# Binding the strands and loops of a phage tail fiber protein

A protein surface made of strands and short loops poses a difficult chemical problem. Its exposed backbone groups and polar side chains are already satisfied by water, so a binder must replace the hydrogen bonds it displaces while covering whatever nonpolar surface is available. The target here, a tail fiber protein from Ficleduovirus, offers such a site to a 66-residue minibinder.

Target sequence: MNTFGINATQRSATNNQSTVDYSVESLFLFGNRYQTATFKNNTGAKATFKSGFLVLRDTTTPANVIPAIAGETLANVIGVLKLNNEATLVNNGATLANYCISGDIDVNLLQLPDTVTLDTVVGTTGKCLRDFLTDLGFVLKNVTENSNFDN

Starting binder: SHYADLRSPEVQALIMRIFRELLGGRATEEKADRFLRFIKGYKFEKEDLEEALRQNAQVFIQMHLN

This is the structural model for those sequences.
């Protein structure tokens, strides 16, 4: 949730900085930090990726990050994929990409693996994914009318 | 399905063509050989080969040659 009152108070000094965040991506809301890596599709099939996929370090080729998929442990997730445009990658195809390592994110735009929710327990950590991501440094928000669907 | 043989002359020629498209006159066999080492052990299906090589070559160029 954006803190509208705080943003209104700060706009006399910081307003121009905040408008760039919203015009580029609605998933990454505020205070986001990024790293760059080779993002490799190691899923076994051609696939299309967009911002919001969870990524982990490829421990075999540590220069690469790979998508979290069913069967991967969520405990190895290091961040959230950021792409300027969707990328369609063949198996073992790659693209240079950013991944977000912290900051405010809209949980409704995450691209979670099949059967994974924010309540899914992450490996042997004893934490649900919500708390796991919070411990990494994310602030999980519901930003829009459509993100408020627990009615 | 069936993986491409990255050592074959046909694949090496394809890599040089891709490098000429991406780098123009700065494409060299030395750069293509470095790229082959960069993708050593990669398994590309034959039907995806050119697209896989192009995707990986763009990353290699951005990370290691620019």
């Amino acid at each position: 949730m954006n803190t509208f009152g705080i943003n209104a108070t700060q706009r006399s000094a910081t307003n121009n900085q905040s408008t760039v965040d919203y015009s580029v991506e609605s998933l990454f809301l505020f205070g986001n930090r990024y790293q760059t890596a080779t993002f490799k599709n190691n899923t076994g099939a051609k696939a299309t990726f967009k911002s919001g996929f969870l990524v982990l370090r490829d421990t075999t080729t540590p220069a690469n990050v790979i998508p979290a998929i069913a069967g991967e442990t969520l405990a190895n997730v290091i961040g959230v994929l950021k792409l300027n445009n969707e990328a369609t990658l063949v198996n073992n195809g790659a693209t240079l990409a950013n991944y977000c390592i912290s900051g405010d994110i809209d949980v409704n735009l995450l691209q979670l693996p099949d059967t994974v929710t924010l309540d899914t327990v992450v490996g042997t950590t004893g934490k649900c994914l919500r708390d796991f991501l919070t411990d990494l440094g994310f602030v999980l928000k519901n930003v829009t009318e459509n993100s408020n669907f627990d009615n | 399905s069936h993986y491409a043989d990255l050592r074959s002359p046909e694949v090496q020629a394809l890599i040089m063509r891709i490098f000429r498209e991406l780098l123009g006159g700065r494409a060299t066999e030395e750069k293509a050989d470095r790229f082959l080492r960069f993708i050593k052990g990669y398994k590309f299906e034959k039907e995806d080969l050119e697209e896989a090589l192009r995707q990986n070559a763009q990353v290699f160029i951005q990370m290691h040659l620019n």

All structures and outcomes below are computed predictions, and none has been checked at the bench. The binder meets the target with its third helix and the loop preceding it. Each mutant is built on the baseline, the best design up to that point, and compared with it. Swaps always refer to the binder.

## Y42K and F44I

In the binder's loop, Tyr42 rests against the target's Lys40, and Phe44 against its Asn92. Replacing both aromatic residues is predicted to destabilize the complex, and the mutant cannot be placed reliably on the target. Lost ring packing or repulsion between the new lysine and Lys40 could be responsible, but the paired swaps cannot be separated.

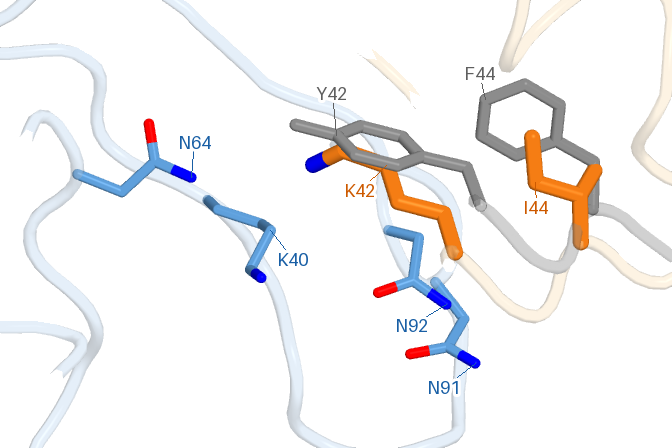
Y42K and F44I near Lys40, Asn64, Asn91 and Asn92, with old side chains gray, new ones orange and target residues blue. Each close-up shows one of several predicted models, with close polar atoms joined by dashes; only those that persist from model to model count as bonds in the text.

## E51D

Glu51, on the third helix, forms a salt bridge with the target's Lys46 and lies against its Val90. Shortening it to aspartate is predicted to be tolerated, without gain, so the baseline keeps glutamate. Asp51 only grazes Val90 and makes no salt bridge, which suggests that this particular ion pair is dispensable.

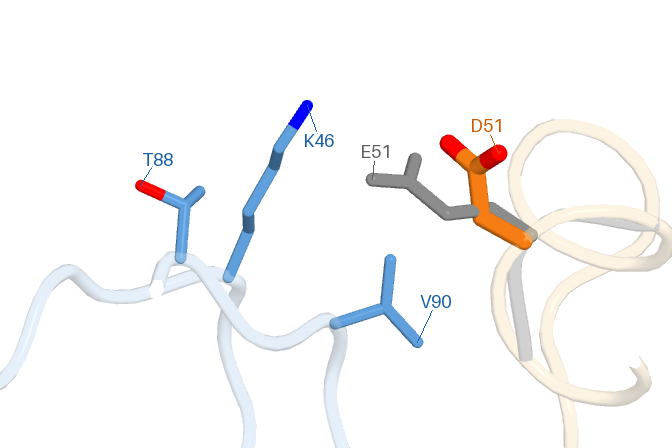
E51D beside the target's Lys46, Thr88 and Val90.

## F44Y and Q55K

F44Y adds a hydroxyl to the ring that covers Asn92. Q55K removes an amide that hydrogen-bonds to the target backbone at Thr88 and Val90, on a side chain that also touches Leu89. The mutant ranks worse and has no well-defined binding mode. Lysine cannot both donate and accept hydrogen bonds as glutamine does, although the tyrosine may share the blame.

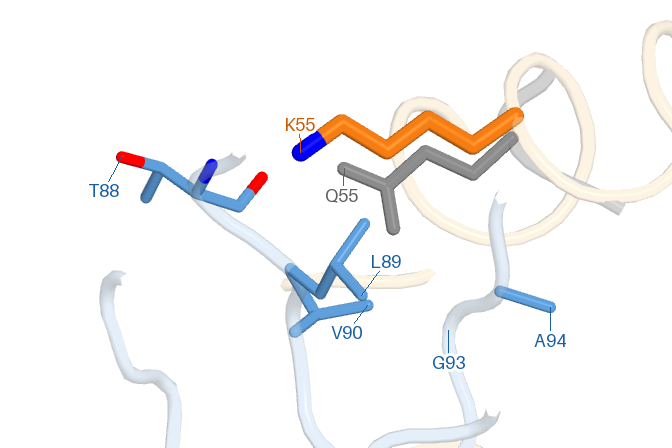
Q55K laid onto the baseline pose, near the target's Thr88, Leu89 and Val90.

## V59L

The binder's Val59 sits against the target's Thr38, Ala94 and Thr95. Leucine, one carbon larger, is disfavored by the calculation, which leaves the binder's position uncertain. The space probably suits valine's compact, branched shape better than a longer side chain.

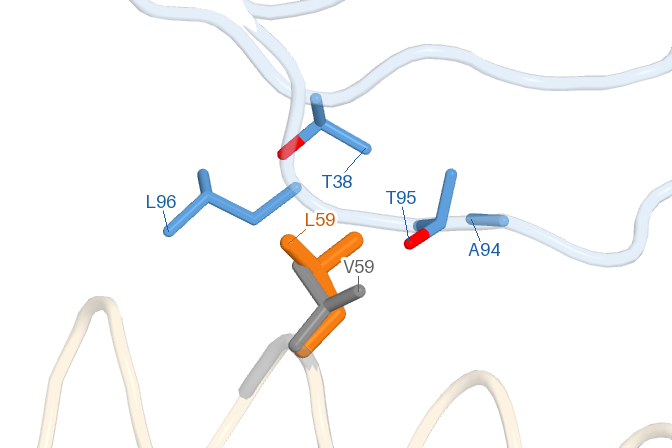
V59L overlaid on the baseline pose, with the target's Thr38, Ala94 and Thr95.

## F44Q and Q55R

This mutant trades the ring on Asn92 for an amide, and the backbone-binding Gln55 for arginine. The combination is predicted to be damaging, and no dependable pose emerges. Arginine is longer than glutamine and its side chain only donates hydrogen bonds, so it may match this backbone poorly. The loss of Phe44 is also a possible cause.

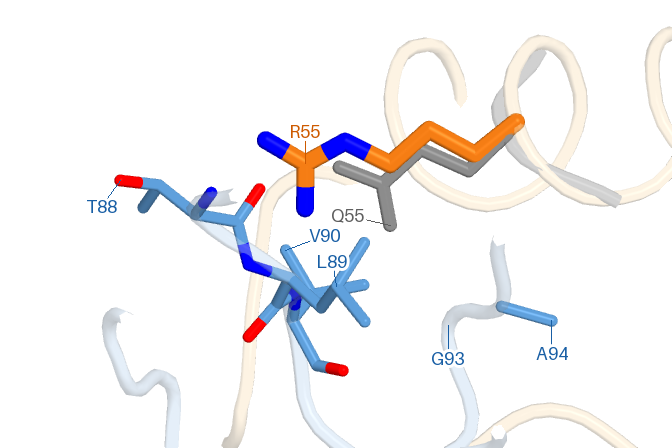
Q55R placed in the baseline pose, beside the target's Thr88, Leu89 and Val90.

## Q62F

Near the end of the helix, Gln62 leans on the target's Leu96. With phenylalanine here the ranking is essentially unchanged, and the swap is not kept. Phe62 touches the same leucine, so this position appears to accept polar and aromatic side chains alike.

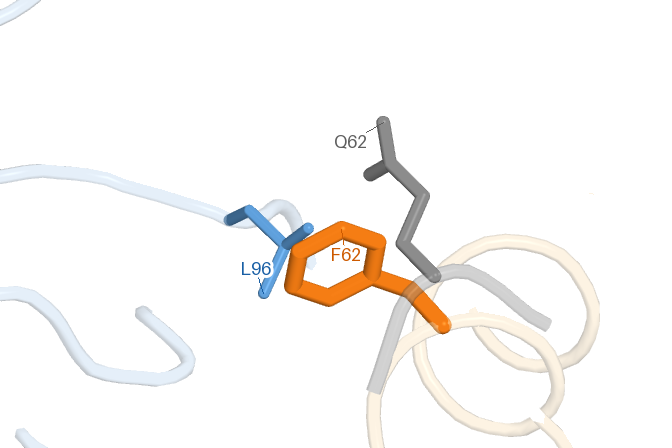
Q62F next to the target's Leu96.

## V59F

An aromatic ring now replaces the valine that contacts Thr38, Ala94 and Thr95. The swap is predicted to destabilize the complex, and the model settles on no clear arrangement. As with leucine, extra bulk may hold the helix away from the target's strands.

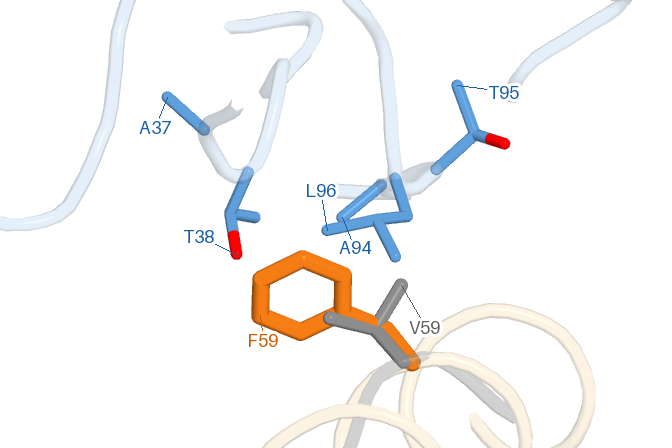
V59F superimposed on the baseline pose, near the target's Thr38, Ala94 and Thr95.

## Q55F

Here Gln55, with its hydrogen bonds to Thr88 and Val90, is changed on its own. Phenylalanine ranks worse, and its contacts cannot be assigned with confidence. A ring could cover Leu89 but offers backbone groups no hydrogen-bonding partner. This supports the inference that losing the amide also hurts the earlier double mutants.

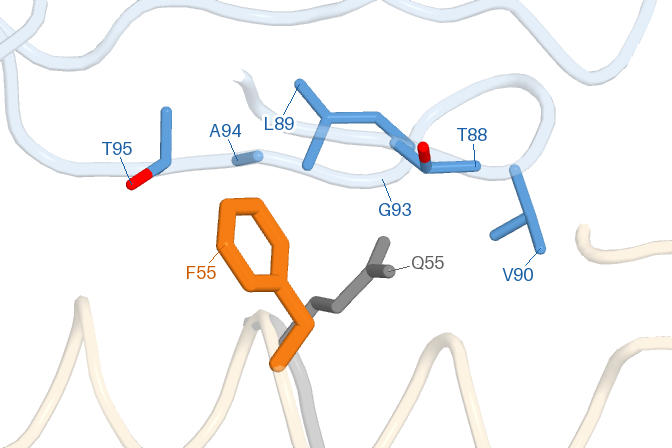
Q55F laid onto the baseline pose, with the target's Thr88, Leu89 and Val90.

## M63L

The binder's Met63 lies against the target's Leu96. Changing it to leucine is predicted to stabilize the complex, and this mutant becomes the baseline. Leu63 has the same partner, so the contacts alone do not explain the gain. Leucine is less flexible than methionine and well suited to helices, and may therefore pack at a smaller cost in conformational freedom.

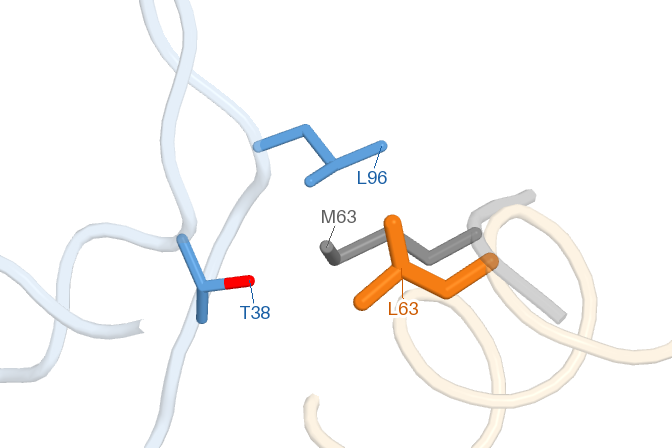
M63L near the target's Thr38 and Leu96.

## E51M and Q55R

In the new baseline, Glu51 still meets the target's Lys46 and Val90, while Gln55 keeps its backbone hydrogen bonds and touches both Leu89 and Gly93. The calculation strongly disfavors swapping them for methionine and arginine, and finds no trustworthy pose. The pair removes an acid, adds a base and gives up the amide, any of which could contribute.

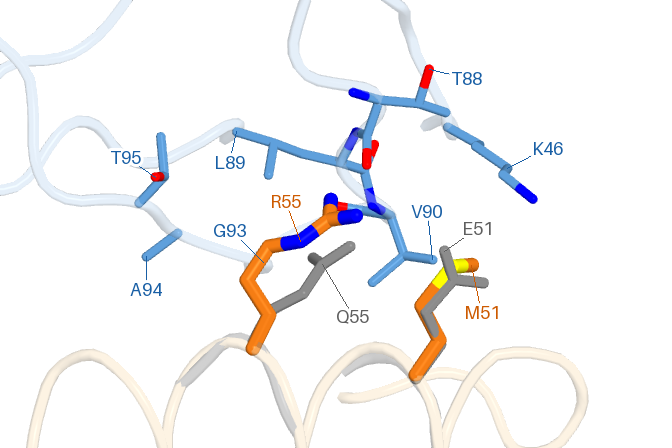
E51M and Q55R overlaid on the baseline pose, near the target's Lys46, Thr88, Leu89 and Val90.

## D48N

Asp48, in the binder's loop, touches the target's Val90. Asparagine has almost the same shape but no charge. It is predicted to be severely damaging, leaving the binding mode unresolved. A simple contact with valine does not account for this; the carboxylate may help organize the loop or complement nearby positive charge.

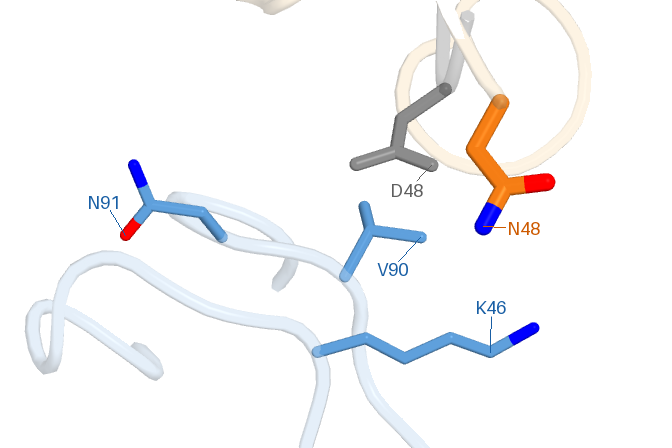
D48N placed in the baseline pose, with the target's Lys46, Val90 and Asn91.

## E51K

This swap reverses the charge of the glutamate that pairs with the target's Lys46 and touches Val90. The mutant ranks far worse, with no credible placement on the target. Since aspartate is tolerated without a salt bridge, the likelier problem is the local charge, with the new lysine repelling Lys46.

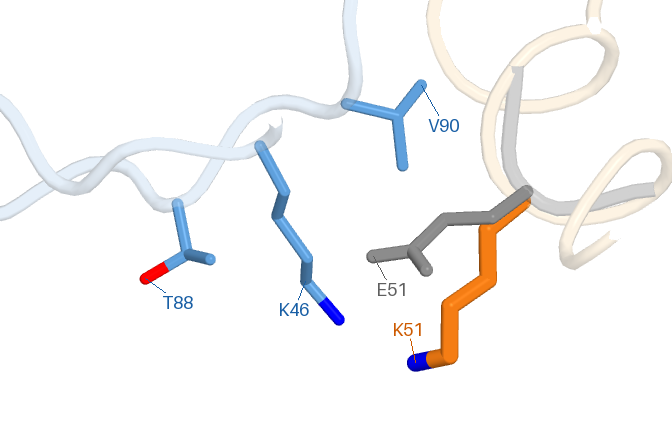
E51K superimposed on the baseline pose, beside the target's Lys46, Thr88 and Val90.

## D48V

Valine replaces the aspartate next to the target's Val90, putting two nonpolar side chains together. The swap is predicted to destabilize the complex greatly, and the pose becomes unreliable. Neither similar shape nor added hydrophobicity substitutes for Asp48, which points to its carboxylate as the important feature.

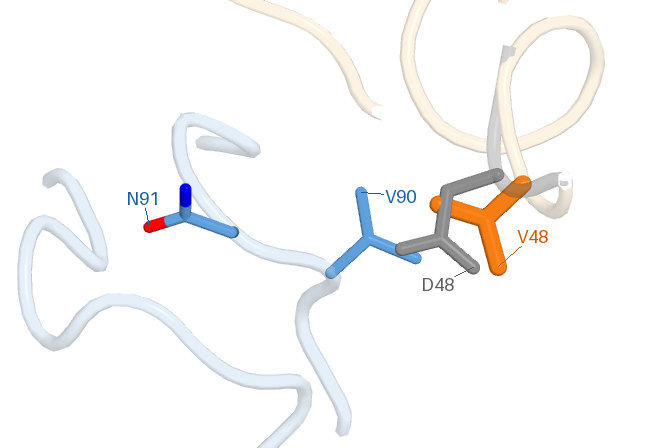
D48V laid onto the baseline pose, near the target's Val90 and Asn91.

## E51H and A52V

Histidine takes the place of Glu51, the partner of the target's Lys46 and Val90, and valine replaces Ala52, which only brushes Val90. Together they are disfavored, and the model cannot fix the binder's orientation. The lost negative charge, crowding at position 52 or valine's weaker helix preference could each be responsible.

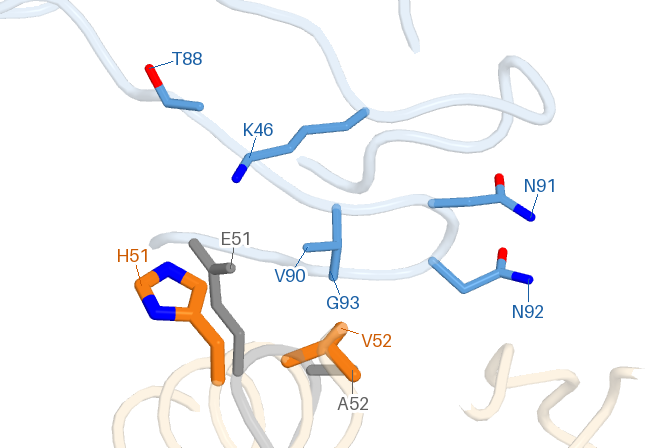
E51H and A52V overlaid on the baseline pose, with the target's Lys46, Val90 and Asn92.

## G41K and E45T

Neither Gly41 nor Glu45, both in the binder's loop, makes a persistent contact with the target. Changing them to lysine and threonine is predicted to be advantageous, and both swaps enter the baseline. Lys41 reaches the target's Thr61, while Thr45 hydrogen-bonds to its Asn92. A short hydroxyl-bearing side chain suits an asparagine partner, and replacing glycine may stiffen the loop, but neither swap can be credited alone.

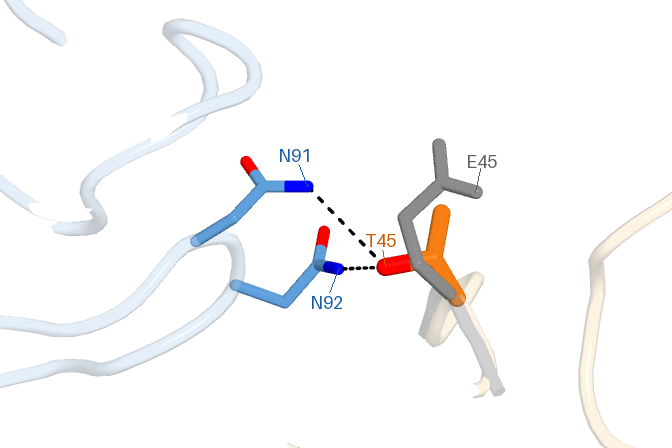
E45T near the target's Asn91 and Asn92, with the previous binder laid onto the new pose.

## A52Y and V59N

Ala52 now lies against the target's Asn92, and Val59 touches Leu96 as well as Thr38, Ala94 and Thr95. Introducing tyrosine and asparagine ranks much worse and yields no convincing pose. Tyrosine may be too large for the space that alanine occupies, while asparagine puts a polar amide where valine provides nonpolar packing. Either could be enough.

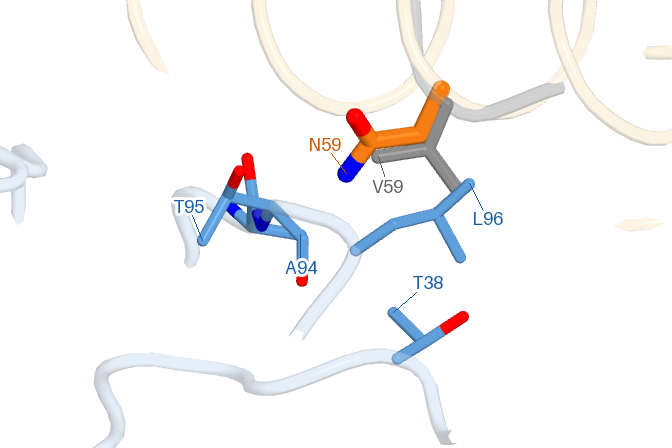
V59N placed in the baseline pose, among the target's Thr38, Ala94, Thr95 and Leu96.

## Y42Q

In the current baseline, Tyr42 contacts the target's Lys40 and Thr61 and hydrogen-bonds to its Asn64. Glutamine is favored by the calculation and is carried forward. Gln42 keeps the Thr61 contact and hydrogen-bonds to Lys40, although the bond to Asn64 disappears, as does the contact between Val59 and Leu96. A neutral amide may complement lysine better than a ring does. The result also suggests that losing Tyr42 is not in itself why the Y42K and F44I mutant ranks worse.

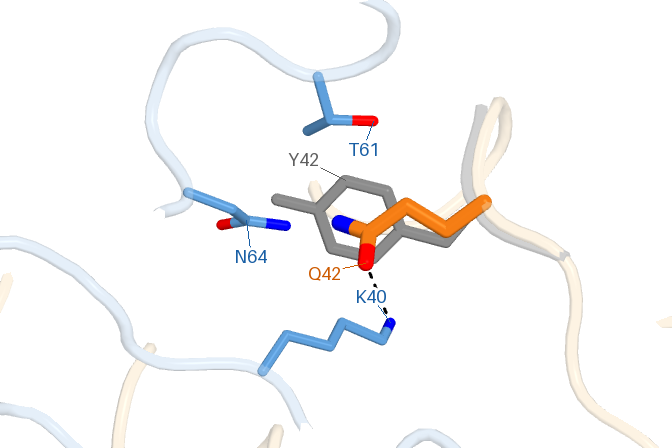
Y42Q beside the target's Lys40, Thr61 and Asn64.

## The resulting design

The best design combines G41K, Y42Q, E45T and M63L. It ranks far better than the starting binder, and its interface is predicted with confidence.

Final binder: SHYADLRSPEVQALIMRIFRELLGGRATEEKADRFLRFIKKQKFTKEDLEEALRQNAQVFIQLHLN

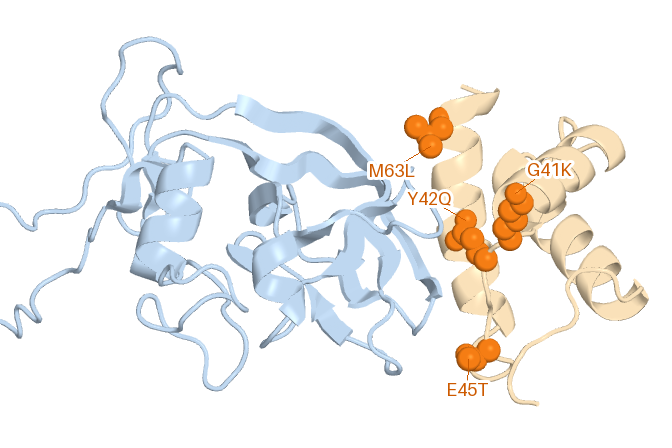
The whole final complex, with the target pale blue, the binder pale orange and side chains that differ from the start as orange spheres.

## What the target wants from a binder

The predictions favor a helix whose amides satisfy the target's exposed backbone. Gln55 bonds to Thr88 and Val90, and every mutant that replaces it ranks worse. The binder's Asn56 bonds to the backbone of Asn92, though it is never varied. Further along, the calculation prefers a compact valine at 59 against Thr38, Ala94 and Thr95, and leucine over methionine at 63 against Leu96. Position 62 accepts either glutamine or phenylalanine.

Near the target's Val90, acidic side chains are favored: aspartate at 48, and glutamate or aspartate at 51, even though the final model shows no salt bridge from Glu51. In the loop, the predictions favor glutamine at 42, facing the target's Lys40 and Thr61, and lysine at 41 together with threonine at 45. Thr45 bonds to Asn92, while the Lys41 contact with Thr61 does not persist in the final model. Phe44 and Ala52 also lie against Asn92 and are reasonable to keep, although they are changed only alongside other residues.

The changes to avoid, according to the calculation, are added bulk at 59, loss of the amide at 55, loss of the carboxylate at 48 and a positive charge at 51.